Nanobody designs against a thioesterase domain-containing protein

The target is a thioesterase domain-containing protein from Alphaproteobacteria.

Target sequence: MEHDLIKAGWSLEPDDGFIGHVGGLWHRTLDGQPQFAFVALPIHANRNGWVHGGMLMTFMDRGLGQTARLSAGAVRGATISLNHQFLAPVKIGDFVEMTPCVTKMSSRMVFMSAIASVADNPVLSAQGVWRVSHSKS

Starting nanobody, numbered sequentially rather than by an antibody scheme: QVQLVESGGGLVQAGGSLRLSCAASGIKIRNSAMAWYRQDPGKQRALVARITTNGITDYDDSVKGRFTISRDNAKNTVHLQMNSLKPEDTAVYYCNAANFPSFELYWGQGTQVTVSS

Folding the sequences together gives this model.
């Protein structure tokens, strides 16, 4: 799995905090377009054996948030709002991908959207707003 | 080793034009959001213009209609065309890359633009 992902251009983002605890997120950039993914692990399971909605929301927040920050050339970003529609269940072992889209940028706000998919089948739709900062305070 | 190297600055009379260039090495700018910032003495760097990986641009209000940012992914360069220059445009101008593959911001060393009245 990891060898095949690296061969396809994916890199695992290093993270010592929450994202690392939930198994880490994969990313790549394909002809100017950033993409994010995660591998559904047993630690992500809800009581029905499907991937917990909270993990999917975590994935979208991190991927969209990093894209919002970088698109604005900012050092820091914070989530203002993030709305989700859960479209289909995700099973353990699935490879969940999403391609972030910047829908609008203003002076301090970045508006984002994305669809997360498993093998081109949509599983989650999200829309959100990030506040970005060019200083560390 | 990522490097951004600015050129094209200098002294120009008010009303004149300059074209700033930024040559990138160690990254492919097709995968970066690119920008120009300016710095006045004693102040923090301020955004002048930015351009996304897919060519969408955004400008500070003070330069709209006078400055144009552009990217050349094949030559790995970004440019700032500065027209109708005013003395208040005098500053050090910095090239910036927000690189998606590394999640890093990179800066050039800056180029001085001086507009005389």

Nothing here was measured in an experiment; all structures and binding effects are computational predictions.

The first design substitutes F to W at position 103, in CDR3. The binder's F103 lies against target E13, H27, F36 and L70 and makes a backbone hydrogen bond to R69. With this substitution in place, predicted binding falls, and the starting design remains the incumbent. W103 keeps F36 and L70 and reaches Q66, but gives up E13, H27 and the hydrogen bond. Small gains by CDR2 on target A72 and M105 apparently do not cover the loss.

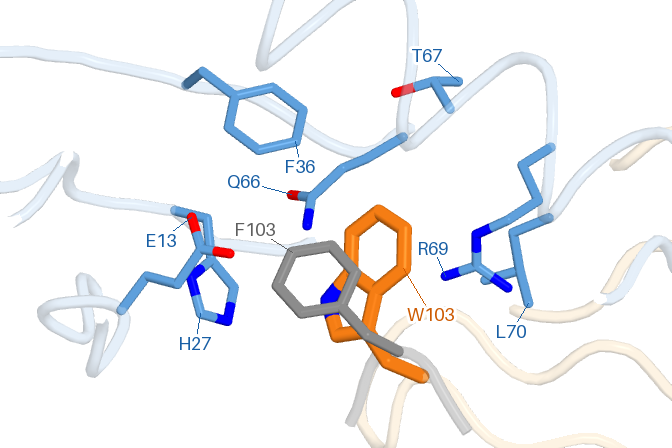
F to W at position 103 near target H27, F36, Q66 and L70, with the old side chain gray, the new one orange and target residues blue. In every panel, a dashed line is a polar contact in that particular model; the discussion ignores those that don't recur across predictions.

The next design combines F to Y at position 103 with L to G at position 105. Besides the ring contacts of F103, this involves the CDR3 leucine that rests on target G73 and V75. The variant is dropped, with far weaker predicted binding. It has no reliable modelled placement. A hydroxyl added to a largely nonpolar site could be responsible, as could the loss of the leucine side chain.

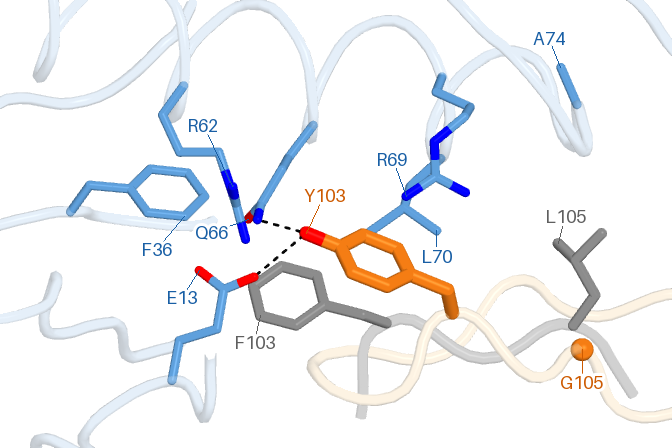
F to Y at position 103 and L to G at position 105, with target F36, R69, L70 and A74.

N to T at position 31 comes with F to L at position 103. In CDR1, N31 touches target T29 and hydrogen-bonds to the G32 backbone, while F103 spans the patch around target F36 and L70. This variant is predicted to perform far worse than the incumbent. T31 touches T29 and G32 without the hydrogen bond, and L103 retains only E13. Leucine probably cannot cover what a flat ring does, though either substitution may contribute.

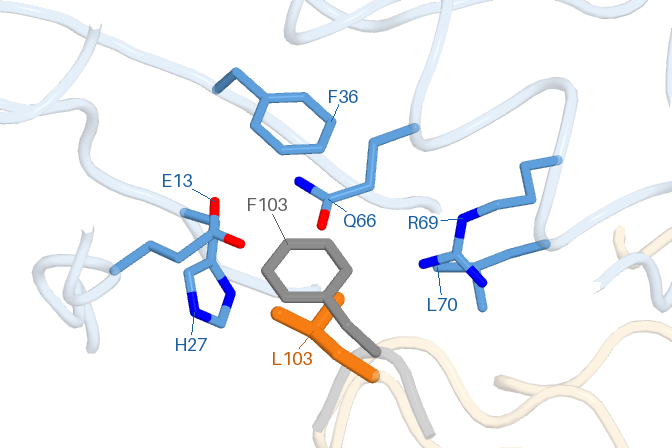
F to L at position 103, with target E13, H27, F36 and L70.

Within CDR3, N to L at position 99 is paired with L to I at position 105. N99 only grazes target L70, and L105 contacts target G73 and V75. The pair is predicted to be highly detrimental to binding. No dependable complex emerges, so contacts cannot explain the result. Losing a polar group and branching a side chain closer to the backbone might each alter the loop's shape.

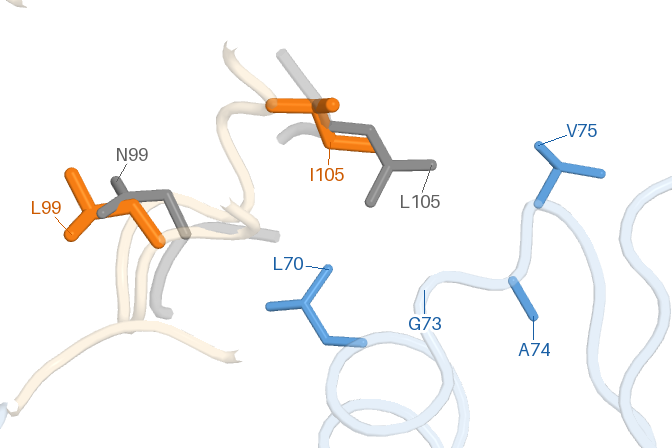
N to L at position 99 and L to I at position 105, with target L70, G73 and V75.

Another design makes R to W at position 30 and F to I at position 100. R30, in CDR1, brushes target D31 and G32; F100, in CDR3, sits against target P34, T67 and L70. With both in place, predicted binding falls sharply, and the binder's placement is uncertain. Isoleucine may fill the space between the target's strand and helix less well, and tryptophan removes a positive charge beside acidic D31.

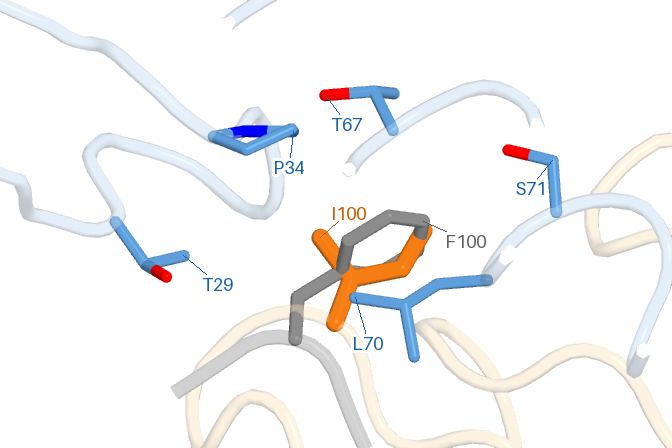
F to I at position 100, with target P34, T67 and L70.

N to T at position 31 returns, now with T to Y at position 52 in CDR2. N31 holds the target's G32 backbone, and T52 makes only glancing contact with target M105. The variant is dropped, as it is expected to bind far worse. Its orientation is unresolved. Tyrosine may be too large here, but T31 could also be at fault.

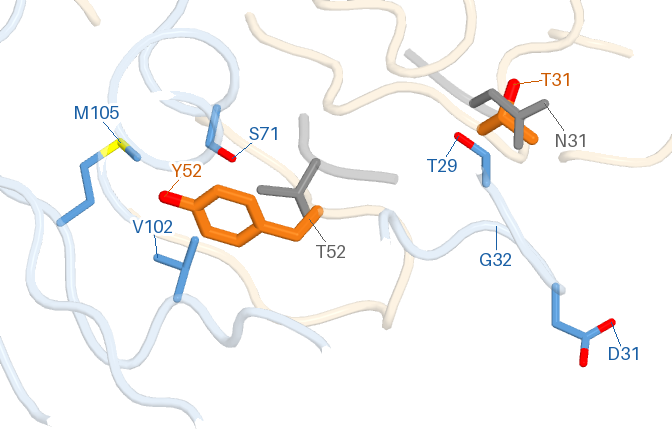
N to T at position 31 and T to Y at position 52, with target T29, G32 and M105.

T to W at position 53 is combined with F to E at position 103. T53, in CDR2, touches target G32 and hydrogen-bonds to its backbone; F103 covers target H27, F36 and L70. In the prediction, this design performs far worse than the incumbent and finds no convincing position. Glutamate would put a charge against nonpolar residues and near acidic E13, while tryptophan would replace a small hydrogen-bonding group with bulk.

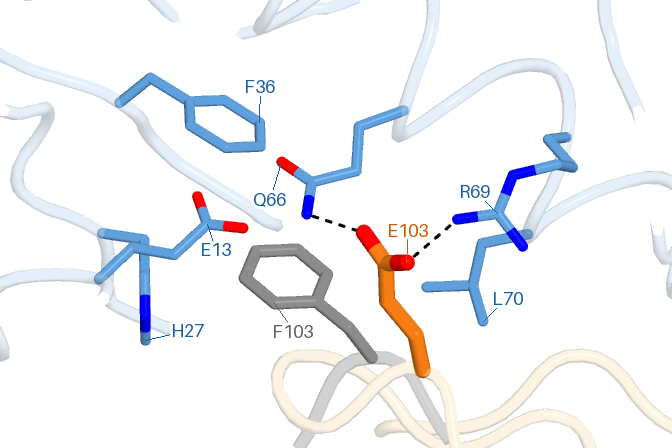
F to E at position 103, with target E13, H27, F36 and L70.

The following design carries A to L at position 98 and L to F at position 105. These CDR3 residues meet the target's helix and the loop after it, A98 at L70 and L105 at G73 and V75. Together the substitutions are predicted to be very harmful to binding. The complex cannot be modelled with confidence. Both side chains grow, so crowding is a plausible cause.

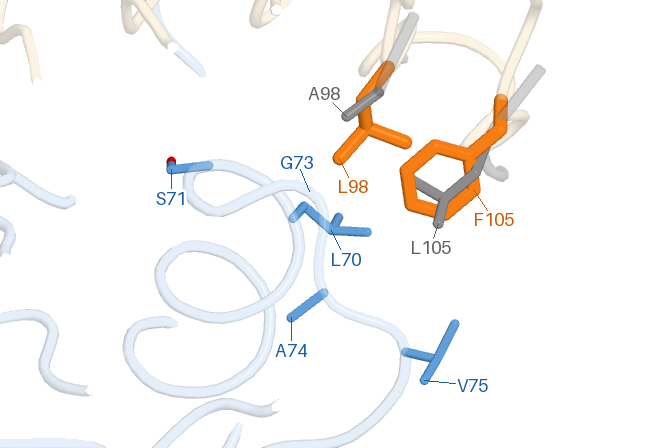
A to L at position 98 and L to F at position 105, with target L70, G73 and V75.

A to S at position 33 comes with D to V at position 58. A33, in CDR1, touches target S71, and D58, in CDR2, has no consistent partner. With these in place, predicted binding rises, and the design becomes the incumbent. S33 adds a hydrogen bond to the S71 backbone, and V58 settles against target M105 and S106. A hydroxyl suits the end of a helix and valine suits a methionine neighbour, so either may supply the gain.

The surrounding contacts also shift. Binder R50, T52 and I56 gain target A72, M105 and V102, respectively. R50 loses its hydrogen bond to the target's S106 backbone, and F103 loses both E13 and its bond to R69.

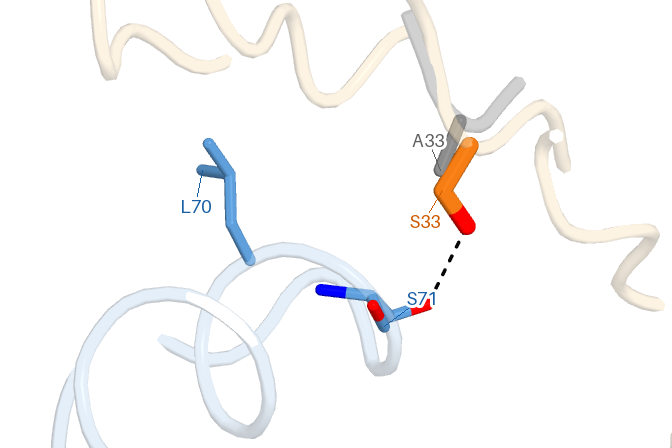
A to S at position 33, with target L70 and S71.

On this incumbent, the next design substitutes P to H at position 101, where the CDR3 proline rests on target T29. The variant is dropped for weaker predicted binding. H101 still touches T29, so the contacts do not explain the decline. Proline may help by restricting the loop's backbone.

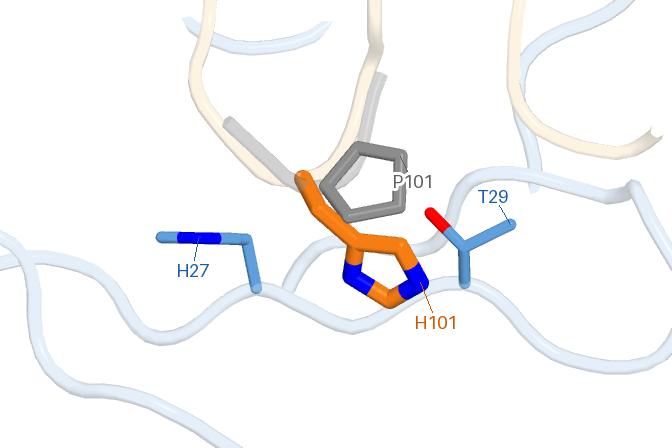
P to H at position 101, with target H27 and T29.

Next is F to D at position 103, whose ring now contacts target H27, F36 and L70. The variant is predicted to perform far worse than the incumbent, and its placement is unreliable. The penalty belongs to this one substitution. Aspartate is short and costly to strip of water, which probably makes it a poor partner for F36 and L70.

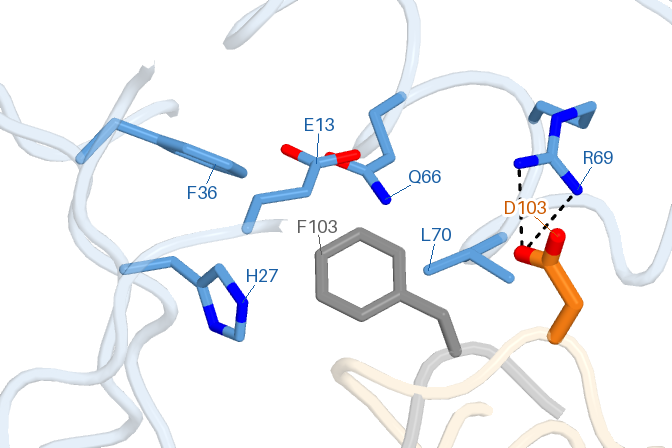
F to D at position 103, with target H27, F36 and L70.

F to N at position 100 is paired with L to Y at position 105. F100 contacts target P34, T67, L70 and S71, while L105 touches target G73. The combination is predicted to be strongly detrimental to binding. Y105 makes new contacts, including L70 and hydrogen bonds to R69 and the A74 backbone. However, N100 keeps only P34 and L70, and binder F103 comes off L70. The likely lesson is that hydrogen bonds at the edge do not repay lost aromatic packing in the centre, although neither substitution is tested alone.

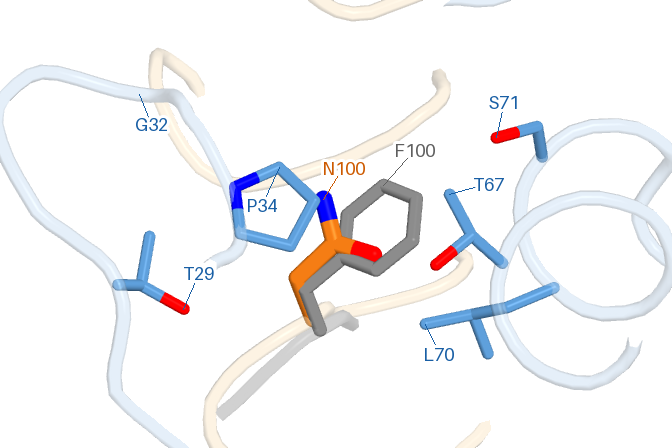
F to N at position 100, with target P34, T67, L70 and S71.

Another CDR3 design uses F to I at position 103 and L to M at position 105. The old residues contact the target's H27, F36 and L70 patch and its G73, respectively. With both changed, computed binding drops steeply, and no trustworthy arrangement is found. Both replacements are hydrophobic, which suggests that shape matters here as well as nonpolar character.

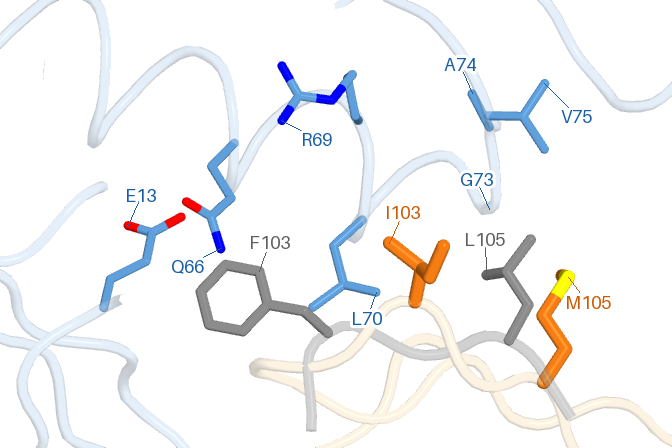
F to I at position 103 and L to M at position 105, with target R69, L70 and G73.

R to G at position 30 comes with T to R at position 52. In the incumbent, R30 forms a salt bridge with target D31, and T52 lies against target M105. The variant is dropped, with much poorer predicted binding and no settled pose. Glycine cannot form the salt bridge, and a long, charged arginine may fit badly beside M105.

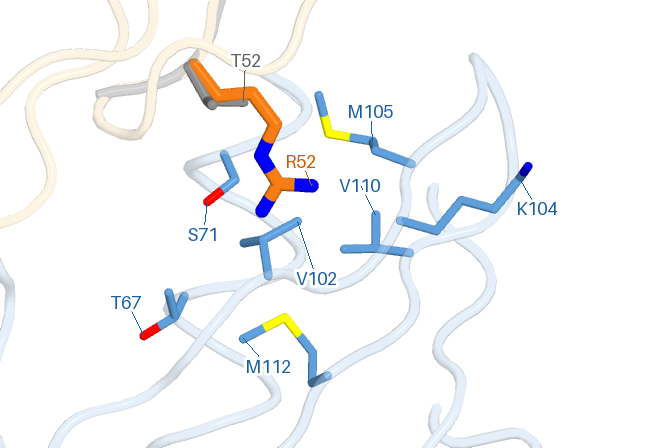
T to R at position 52, laid onto the earlier design's pose, with target V102, K104 and M105.

F to W at position 103 is now made in the binder carrying S33 and V58, where F103 touches target H27, F36 and L70. This variant is predicted to perform better than the incumbent and replaces it. W103 contacts F36, Q66, T67 and L70, trading H27 for more of the helix. Binder N54 gains a hydrogen bond to the target's V102 backbone, while R50 leaves target M105.

The same substitution lowered predicted binding in the starting design. There it cost the E13 contact and the R69 hydrogen bond; here both are already gone, so the larger ring plausibly has less to lose and more helix to cover.

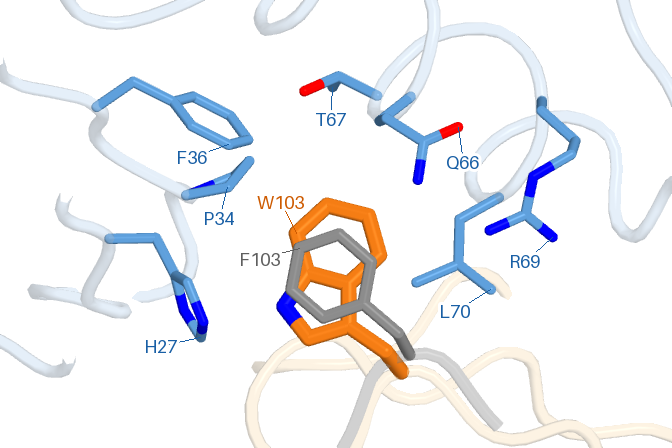
F to W at position 103, with target F36, Q66, T67 and L70.

S to R at position 33 is combined with L to F at position 105. S33 hydrogen-bonds to the target's S71 backbone, and L105 touches target G73. These substitutions are predicted to be severely detrimental, leaving the binding geometry undetermined. Arginine probably needs more room than the helix end offers, but F105 has appeared in another strongly disfavored pair and may share the blame.

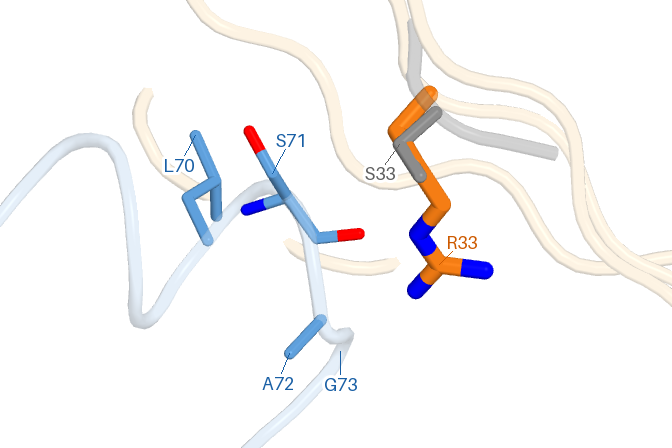
S to R at position 33, with target L70, S71 and A72.

N to S at position 31 is paired with N to Y at position 99. N31 contacts target T29 and bonds to the G32 backbone, while N99 just reaches target L70. With these in place, predicted binding rises, and this design becomes the incumbent. The new side chains do little to explain it, since S31 only skims T29 and G32 and Y99 only skims L70. The benefit may be indirect: binder R30 gains a hydrogen bond to the target's D31 backbone, and T53 switches its hydrogen bond from the G32 backbone to Q33.

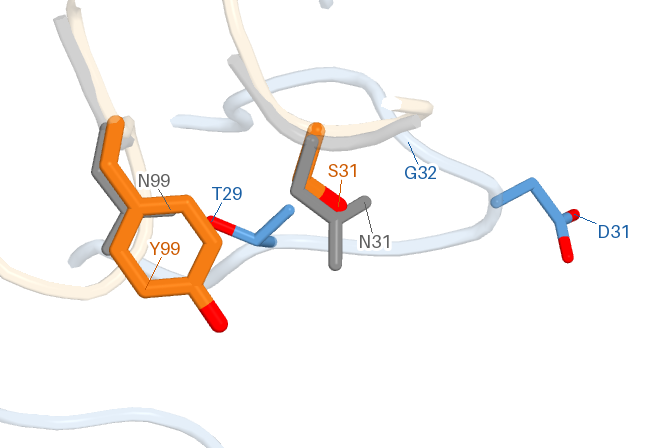
N to S at position 31 and N to Y at position 99, with target T29, D31 and G32.

The next design substitutes R to S at position 50, in CDR2. R50 lies against target A72 and hydrogen-bonds to its backbone. The variant is dropped, as it is predicted to bind worse. S50 makes only faint contact with target M105, and binder R30 loses its bond to the D31 backbone. Serine is probably too short to reach the helix end.

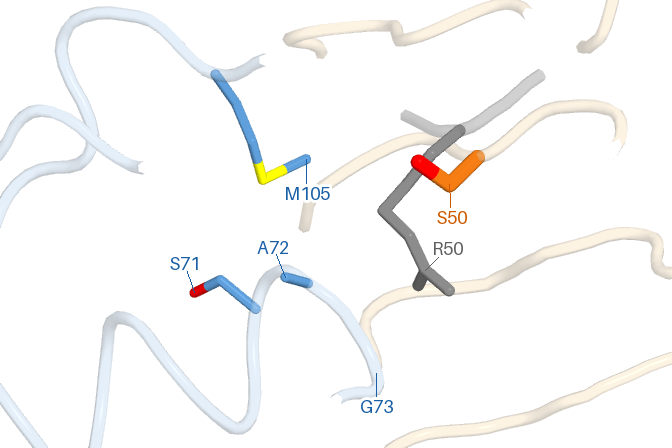
R to S at position 50, with target S71, A72 and M105.

The best design overall carries N to S at position 31, A to S at position 33, D to V at position 58, N to Y at position 99 and F to W at position 103. Its interface is modelled with confidence, and its predicted binding is far better than that of the start.

Final sequence: QVQLVESGGGLVQAGGSLRLSCAASGIKIRSSSMAWYRQDPGKQRALVARITTNGITVYDDSVKGRFTISRDNAKNTVHLQMNSLKPEDTAVYYCNAAYFPSWELYWGQGTQVTVSS

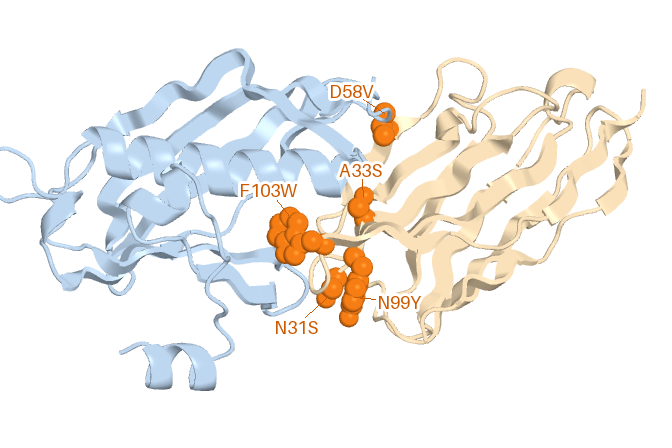
The final complex, with the target pale blue, the binder pale orange and side chains that differ from the start as orange spheres.

For this target, the predictions favor aromatic CDR3 side chains over the patch formed by target P34, F36, Q66, T67 and L70. That means F at binder position 100 and, with S33 and V58 present, W at position 103. They favor keeping P101 against target T29. A98 and L105 flank the patch, and every design that changes them fares far worse, though always with a second substitution.

Around this core, the predictions favor hydrogen bonds to the target's backbone: binder S33 to S71, the long R50 to A72, R30 to D31 and N54 to V102. Binder T53 adds one to target Q33. Along target V102 to S106, the preferred design places the modest, uncharged T52, I56 and V58. S31 and Y99 are supported only as a pair.

The predictions argue most directly against aspartate at position 103, histidine at 101 and serine at 50. Paired substitutions also warn against nonaromatic residues at 100 or 103 and against bulk at 33, 52, 53 or 98. Because W103 is favored in one background and disfavored in another, a substitution is worth reassessing whenever the surrounding contacts move.